Reading a helix and a strand: antibody swaps against a Flavobacterium frigoris sensor protein

A surface made of one helix and the strand beside it sets a binder a mixed chemical problem. The helix offers greasy leucines, but they sit among lysines, an arginine, a glutamate and several asparagines. The strand offers isoleucines and a phenylalanine, next to exposed backbone. A good binder has to cover the grease, pair the charges and leave few polar groups unsatisfied. The target here is a putative two-component system sensor protein from Flavobacterium frigoris, possibly one domain of it, and the binder is an antibody Fv with a heavy and a light chain. All structures and all changes in binding described here are computed; none has been measured.

Target sequence: MRYILYETDNKTVFLGKEINYIKNYIELQKLRLNNIENIFINIHGETRNKYMEPLLLISFIENAFKYGTDYKGVAYVKIKITITDAILDF
Starting antibody, heavy chain then light chain: VH: QVQLVQSGAEVRKPGASVTVSCKTSGYSFTDGLMVWVRQAPGQGLEWMGVINLFNGDTYFAQKFKGRVTLTRDTSTSTVFMELSSLRSDDTAIYYCARLQFYYDSDTGPTINAFWGQGTLVTVSS VL: DIVMTQSPLSLPVTPGEAASISCRSSQSLLDSDGKNLLDWYLQKPGQSPQLLIYLASNRYTGVPHRFSGSGSGTEFTLKISRVEAEDVGVYYCMQYLTGITFGQGTKVEIK

Computed backbone of the complex, before any changes:
Amino acid sequence: MRYILYETDNKTVFLGKEINYIKNYIELQKLRLNNIENIFINIHGETRNKYMEPLLLISFIENAFKYGTDYKGVAYVKIKITITDAILDF
Amino acid sequence: QVQLVQSGAEVRKPGASVTVSCKTSGYSFTDGLMVWVRQAPGQGLEWMGVINLFNGDTYFAQKFKGRVTLTRDTSTSTVFMELSSLRSDDTAIYYCARLQFYYDSDTGPTINAFWGQGTLVTVSS
Amino acid sequence: DIVMTQSPLSLPVTPGEAASISCRSSQSLLDSDGKNLLDWYLQKPGQSPQLLIYLASNRYTGVPHRFSGSGSGTEFTLKISRVEAEDVGVYYCMQYLTGITFGQGTKVEIK
Repeated sequence: MRYILYETDNKTVFLGKEINYIKNYIELQKLRLNNIENIFINIHGETRNKYMEPLLLISFIENAFKYGTDYKGVAYVKIKITITDAILDF
Repeated sequence: QVQLVQSGAEVRKPGASVTVSCKTSGYSFTDGLMVWVRQAPGQGLEWMGVINLFNGDTYFAQKFKGRVTLTRDTSTSTVFMELSSLRSDDTAIYYCARLQFYYDSDTGPTINAFWGQGTLVTVSS
Repeated sequence: DIVMTQSPLSLPVTPGEAASISCRSSQSLLDSDGKNLLDWYLQKPGQSPQLLIYLASNRYTGVPHRFSGSGSGTEFTLKISRVEAEDVGVYYCMQYLTGITFGQGTKVEIK
């Protein structure tokens, strides 16, 4: 999925803040799960001076864990976030 | 600078409950996780549970499931740890610790850790 | 549950000498991204724990360079190259791969 990043903070949030929410969400999910062998998280690119819609990215991450966890509690989740000058690809 | 200030010492009888508060300042309250750890006299550190400050999700060590509750009040930037059905072996110093996992473009994943001053809870007949 | 075992449990040192603390886990602490989910804490007498080393080998902000962490998988080491009087206290390793577990602690004291 691709998202066009804003360079202003008008009705958006700092991208770095959204990424940090994701990191902490994932760390708690990993603590709860019995098997994290199939959880892969990769983030790269520059977050400074970039903005996006509030709570958008975290909602995709939450869905990835919701639908990526089988009925036995084994999670299959791959999240790759690539940040370019004007585009967030995830 | 992040500060975690815990409520004062408590004395309780067996079978009672206790609530320890942990108020944070210096950063947005909703950033990170808060863990609760205790230390019985002369003993090591023992993890009790964790709360996600953003969404309120909790997870508890098996030993404490059913006896510990973690809640948060975002308007006062405060987390509350309640331990019920107290026993004498619950006498300990109780710590809150705020763990922030974040991404740094230059160094990759990093962690901040901030600890409260501790709260002595004494359980005696 | 992951069991964390530290050795030695007591470590008297002479100021200026090196110290080495071992931490062993009952299972590998490597996550699927190749990171070791192990931290080191120091609890000085009468104080709260403070973070020294995160992800096995990274010094936390403000931690002196005489502290270093190494190891991977199940075996980890904290080294203090030249122990100073302010380094006395109890050192704990902590895993957070599944739940959170501390080692028993290693008490470092000046002899």

Antibody residues are numbered sequentially along each chain as shown, not by an antibody scheme. In the starting model, the heavy chain covers the helix. Heavy L33 and V50 rest against the target's L28, heavy F54 meets Y21, and heavy Y59 lies on L31 and R32. In CDR-H3, heavy F101 sits against N24 and E27, while heavy Y103 reaches I19, I43 and T47. The light chain works around the strand: light D31 forms a salt bridge with the target's K30, light S32 and D33 hydrogen-bond to the backbone of I39 and I41, and light L97 covers I36. Each step below tries one or more swaps on the working design, the best version so far.

The first step makes two swaps in CDR-H3, heavy L99M and heavy F101Q. L99 has only slight contact with the target's N24. F101 does more, resting against N24 and E27 while its backbone hydrogen-bonds to N24. The new version is less likely to bind, by the model, and the working design stays as it is. M99 has no steady contact, and Q101 only grazes N20 and K23. Nearby, heavy Y103 loses I43 and its hydrogen bond to the backbone of G45. A likely reason is that glutamine, polar and not aromatic, cannot replace the broad greasy face of phenylalanine, though the two swaps are not separated.

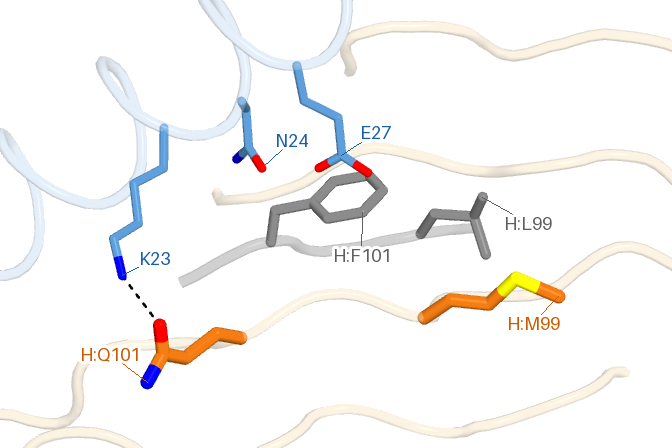
Close-up of heavy F101Q and L99M near the target's K23, N24 and E27, with the old side chains in gray, the new ones in orange and the target in blue. These views use one predicted model apiece and draw its polar contacts as dashes; a bond that most other predictions lack is treated as absent in the text.

The next step is a single swap in CDR-H3, heavy S105K. S105 lies against the target's E46, so lysine brings a positive charge close to a negative one. Predicted binding is about the same, and the swap is not kept. K105 now touches both G45 and E46, but the model shows no salt bridge, which may be why the added charge brings no clear gain.

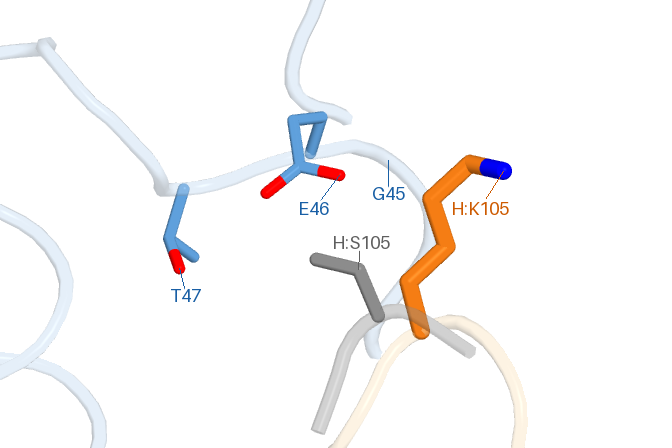
Close-up of heavy S105K beside the target's G45, E46 and T47.

Three swaps come together next: heavy L33F in CDR-H1, light S32L in CDR-L1 and light L97Y in CDR-L3. L33 fills in against the target's N24 and L28. S32 touches E37 and F40 and hydrogen-bonds to the backbone of I39, and L97 covers I36. The trio is predicted to bind far worse, so none of it is carried forward. The model gives no reliable placement for the new version, so there are no new contacts to explain the drop, and no single swap can be blamed.

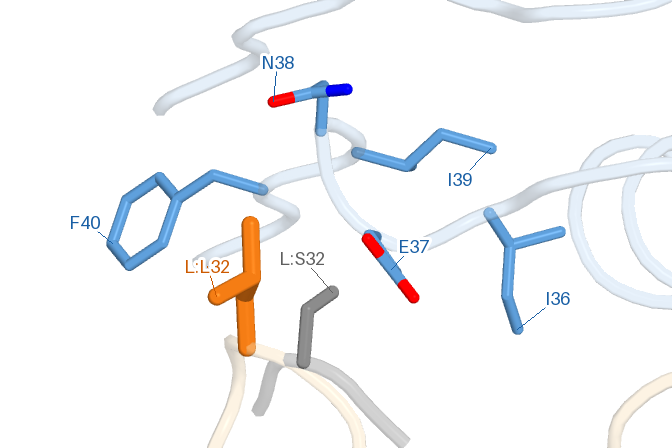
Close-up of light S32L near the target's I36, E37, N38, I39 and F40.

The following step combines heavy D57F in CDR-H2, heavy Y102F in CDR-H3 and light S32G. D57 lightly touches the target's Y25, L28 and Q29, Y102 rests on N20, and S32 has the contacts just described. This version comes out far behind in the prediction, and the working design is unchanged. Again the pose is too uncertain to read, so the contacts cannot say which of the three swaps matters.

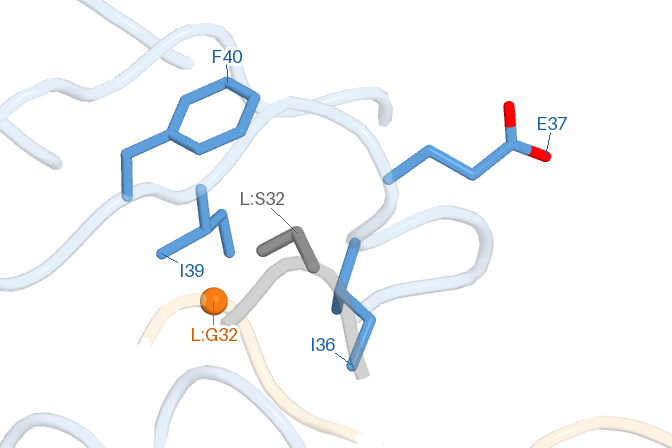
Close-up of light S32G near the target's I36, E37, I39 and F40.

Now heavy D57V and heavy Y59W, both in CDR-H2, are joined by heavy F101K in CDR-H3. D57 makes its light contacts with the helix, Y59 lies over the target's L31 and R32, and F101 holds its place against N24 and E27. By the model, this combination is much less likely to bind, and it is set aside. No dependable pose is available. F101K does remove the aromatic ring at a position where glutamine was also part of a loss, but its share here is unknown.

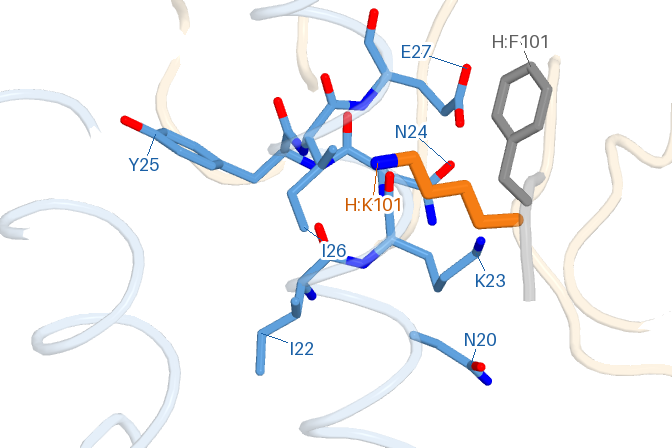
Close-up of heavy F101K, laid onto the earlier design's pose, near the target's N20, I22, K23, N24, Y25, I26 and E27.

One swap stands alone in the next step: heavy D57E. The aspartate has only slight contact with the target's Y25, L28 and Q29. With glutamate, predicted binding is stronger, and D57E joins the working design. E57 rests on L28, hydrogen-bonds to Q29 and forms a salt bridge with R32. Elsewhere, the backbone of light G99 gains a hydrogen bond with the backbone of L31. The probable reason is length: glutamate keeps the negative charge but is one carbon longer, enough to reach the arginine.

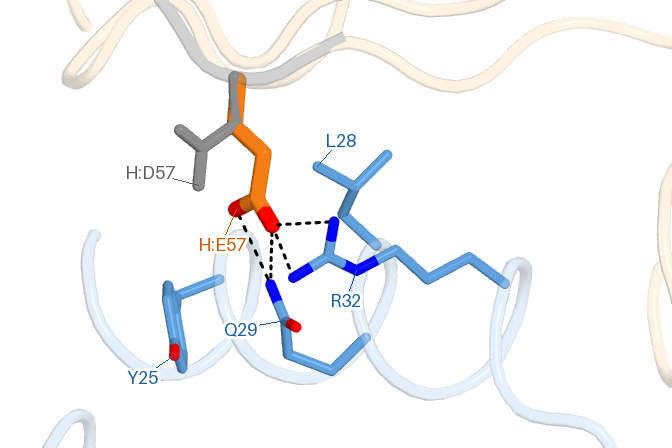
Close-up of heavy D57E near the target's Y25, L28, Q29 and R32.

The next step pairs heavy E57D with light Y96L in CDR-L3. E57 has the three contacts just gained, while Y96 lightly touches the target's E27 and L31. The pair is predicted to bind worse, and the working design keeps E57 and Y96. D57 falls back to glancing contacts with Y25, L28, Q29 and R32, and L96 keeps only a slight touch on L31. The lost salt bridge is the likelier cause, since the previous step tests that position alone, but a cost from Y96L cannot be excluded.

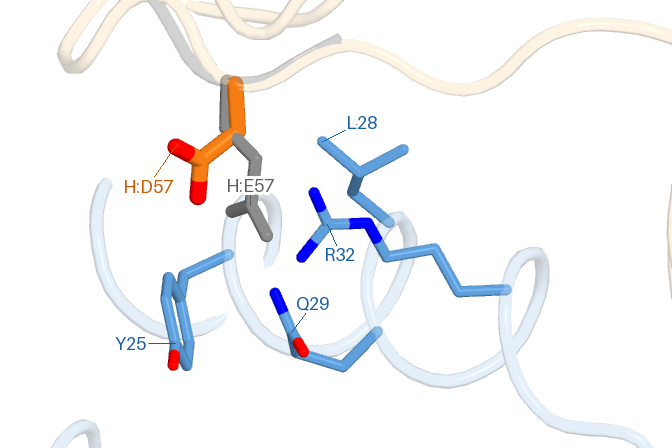
Close-up of heavy E57D near the target's Y25, L28, Q29 and R32.

Three heavy-chain swaps follow: T30A and L33R in CDR-H1, and Y102V in CDR-H3. T30 only brushes the target's Y21, L33 sits against N24 and L28, and Y102 rests on N20. Predicted binding is far weaker, and nothing is carried forward. There is no trustworthy pose to compare. L33R does put a positive charge where a greasy side chain met L28, which may be part of the trouble.

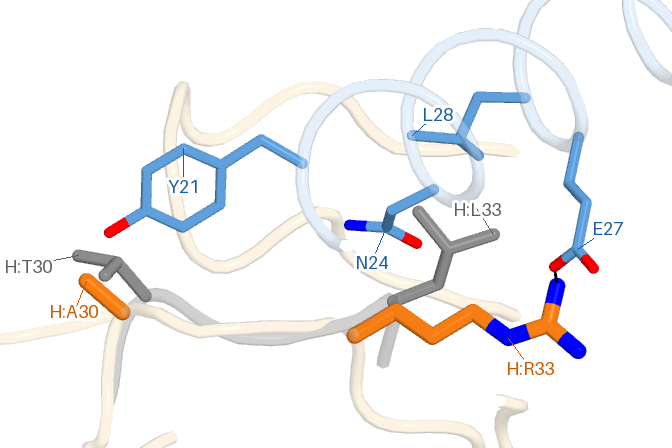
Close-up of heavy L33R and T30A near the target's Y21, N24, E27 and L28.

Next come heavy S28P in CDR-H1, heavy F54H in CDR-H2 and light S32G, now without its earlier companions. S28 scarcely meets the target's K17. F54 rests on Y21 and L55, and S32 touches E37 and F40 and bonds to the backbone of I39. This trio comes out ahead in the prediction, and all three swaps enter the working design. H54 gives up L55 but stays on Y21 and adds a hydrogen bond to it. G32 has only slight contacts, while its neighbor, light D33, now rests on F40 and I41. Histidine can both stack and hydrogen-bond, which may suit a tyrosine, but the gain belongs to the trio.

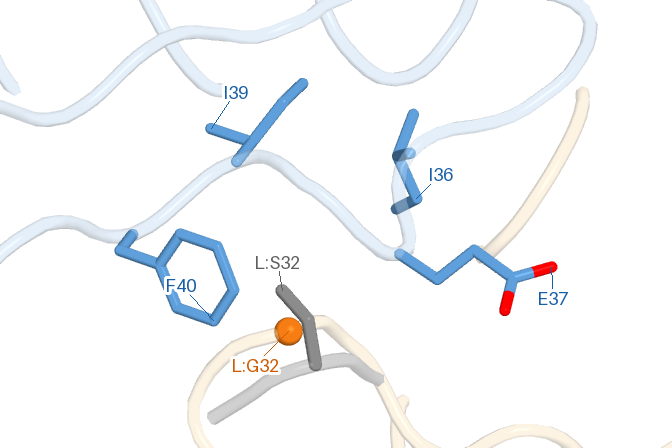
Close-up of light S32G near the target's I36, E37, I39 and F40.

The next step changes three heavy-chain positions: L33S, E57W and F101R. L33 covers the target's N24 and L28, E57 pairs with R32, and F101 rests on N24 and E27. The new version is predicted to bind far worse, and the working design stands. The pose is not reliable enough to show new contacts. E57W removes the negative charge that answers R32, a plausible part of the loss, but the other two swaps may weigh as much.

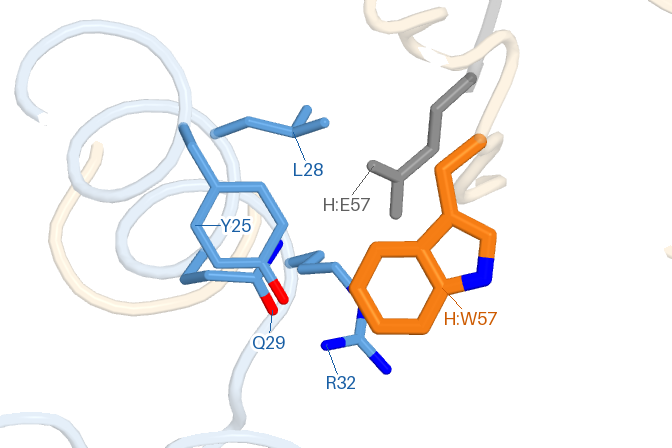
Close-up of heavy E57W near the target's Y25, L28, Q29 and R32.

Heavy F101G is then combined with light D31N and light L97F. F101 has its usual place by the target's N24 and E27, D31 forms the salt bridge with K30, and L97 covers I36. By the model, this version is far less likely to bind, and it is dropped. G101 only skims N20 and N24. N31 touches I36 but has no salt bridge, and F97 reaches I36 and E37. Heavy Y103 loses its backbone hydrogen bond to N20, and heavy S105 loses its hydrogen bond to E46. Glycine has no side chain to cover the helix and neutral asparagine cannot pair with lysine, so either swap could contribute.

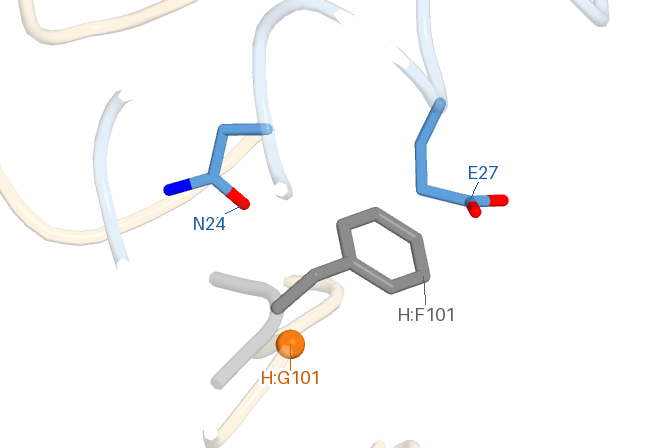
Close-up of heavy F101G near the target's N24 and E27.

Two swaps come next, heavy Y59L in CDR-H2 and light L97Y in CDR-L3. Y59 lies on the target's L31 and R32, and L97 on I36. Predicted binding is stronger, and both swaps are kept. Yet the listed contacts hardly change: L59 still covers L31 and R32, and Y97 still covers I36. The contacts therefore do not explain the gain, or divide it between the two.

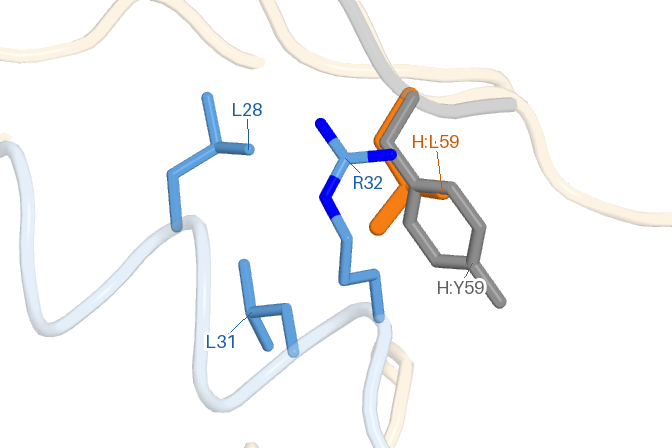
Close-up of heavy Y59L near the target's L28, L31 and R32.

The following step tries heavy P28S, heavy T107D in CDR-H3 and light Y96R. P28 barely reaches the target's K17, T107 has no steady contact, and Y96 lightly touches E27 and L31. The prediction puts this version level with the working design, which stays unchanged. R96 forms a salt bridge with E27, while S28 and D107 have no steady contact. The new charge pair may be offset by a cost elsewhere, but the contacts do not show one.

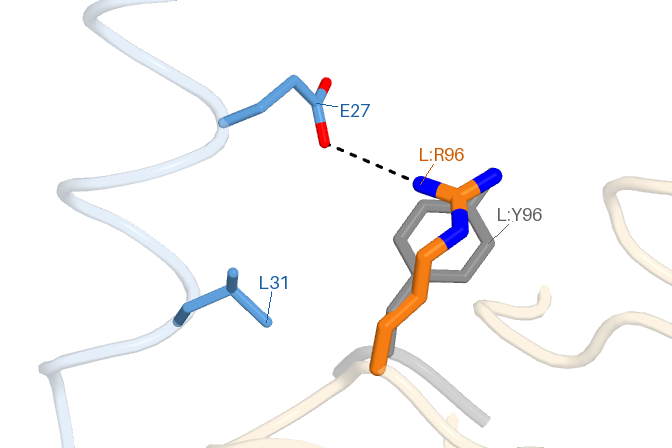
Close-up of light Y96R near the target's E27 and L31.

Three CDR-L3 swaps are next: light Y96F, G99F and I100E. Y96 and I100 make slight contacts, Y96 with the target's E27 and L31 and I100 with L31, and G99 shares a backbone hydrogen bond with L31. The set comes out far behind in the prediction and is not kept. The contacts at all three positions look the same as before. The losses are on the heavy chain, where Y103 leaves H44 and S105 leaves E46. Placing a charged glutamate beside greasy L31 may hurt, but that is only one candidate among three.

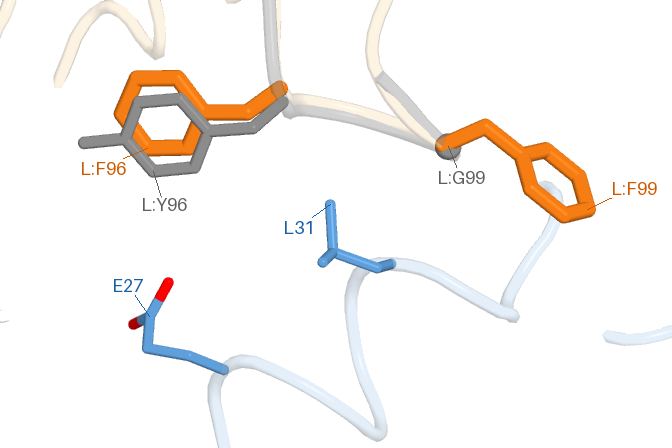
Close-up of light G99F and Y96F near the target's E27 and L31.

Light G99T is then tried by itself, at the residue whose backbone bonds to the backbone of the target's L31. It is predicted to bind about as well as the working design, so glycine stays. T99 keeps the backbone bond, light I100 now rests on L31, and the backbone of heavy T58 gains a hydrogen bond to R32. That bond comes from the backbone, which probably explains why a small side chain is tolerated, though the extra contacts bring no clear gain.

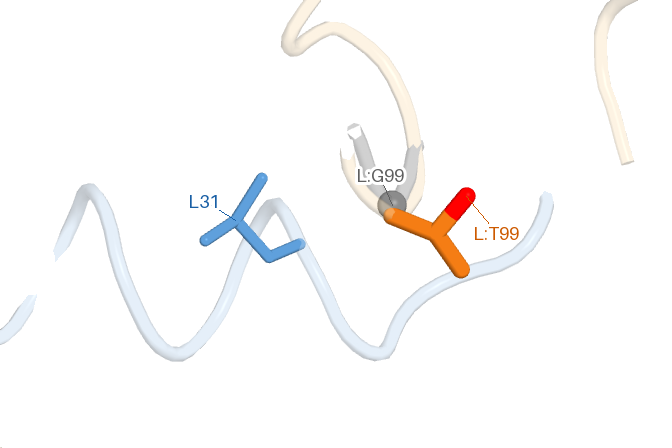
Close-up of light G99T near the target's L31.

Another step joins heavy L33Y, L59S and Y102F. L33 rests on the target's N24 and L28, L59 on L31 and R32, and Y102 on N20. The trio is predicted to bind far worse, and the working design keeps all three original residues. Y33 moves onto L28 and L31, S59 only grazes R32, and F102 stays on N20. Heavy E57 loses L28, heavy F101 loses N24, and heavy D106 ends up near E46, a like charge. Serine is probably too small and polar to cover L31 as leucine does, but the swaps are not separated.

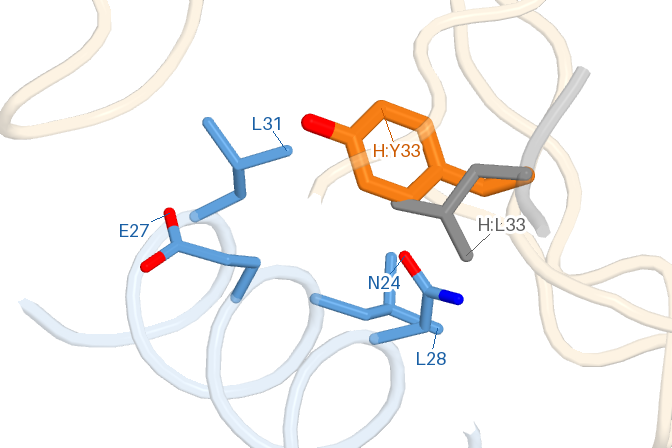
Close-up of heavy L33Y near the target's N24, E27, L28 and L31.

That is the last step, and the overall best is the design that gained heavy Y59L and light L97Y. Against the start it carries heavy S28P, F54H, D57E and Y59L, and light S32G and L97Y. It is predicted to bind far better than the starting antibody, with moderate confidence in the modelled interface.

Final antibody, heavy chain then light chain: VH: QVQLVQSGAEVRKPGASVTVSCKTSGYPFTDGLMVWVRQAPGQGLEWMGVINLHNGETLFAQKFKGRVTLTRDTSTSTVFMELSSLRSDDTAIYYCARLQFYYDSDTGPTINAFWGQGTLVTVSS VL: DIVMTQSPLSLPVTPGEAASISCRSSQSLLDGDGKNLLDWYLQKPGQSPQLLIYLASNRYTGVPHRFSGSGSGTEFTLKISRVEAEDVGVYYCMQYYTGITFGQGTKVEIK

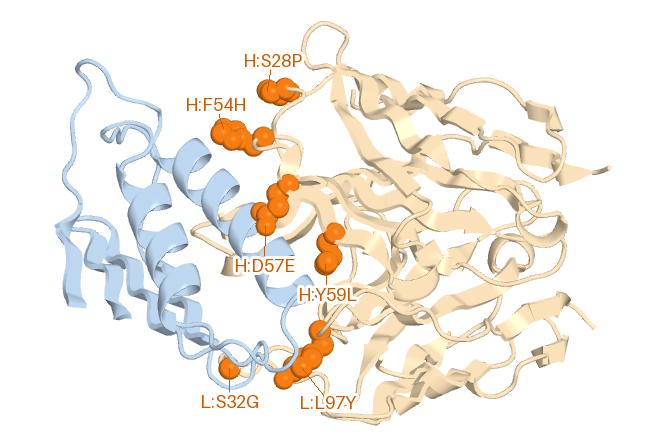
The whole final complex, with the target in pale blue, the antibody in pale orange and the side chains that differ from the start as orange spheres.

What this target wants, as far as the predictions go, is grease over the helix with well-placed charges around it. The clearest lesson is at heavy 57, where a negative side chain long enough to reach R32 is favored: glutamate beats aspartate when tested alone, and versions with phenylalanine, valine or tryptophan there all fall behind. Heavy 101 favors a large aromatic on N24 and E27, since glutamine, lysine, arginine and glycine all appear in losing versions. Heavy 33 favors leucine against L28, with phenylalanine, arginine, serine and tyrosine all in losing sets. These two patterns are consistent, but every such swap had company.

At heavy 59, leucine is the favored cover for L31 and R32, while serine and tryptophan appear only in losses. Heavy 54 seems to suit histidine on Y21. Heavy Y103, never swapped, touches both helix and strand and is best left alone. On the light chain, D31 is worth keeping for K30, and position 97 wants a side chain that covers I36, with tyrosine in the best design. Light 32 accepts glycine in one winning set, though glycine is also in a losing one. Heavy 105 and light 99 tolerate the single swaps tried, without clear gain. The things to avoid are shortening the acid at heavy 57, giving up the grease at heavy 33 or the aromatic at heavy 101, and expecting a new charge pair to help by itself.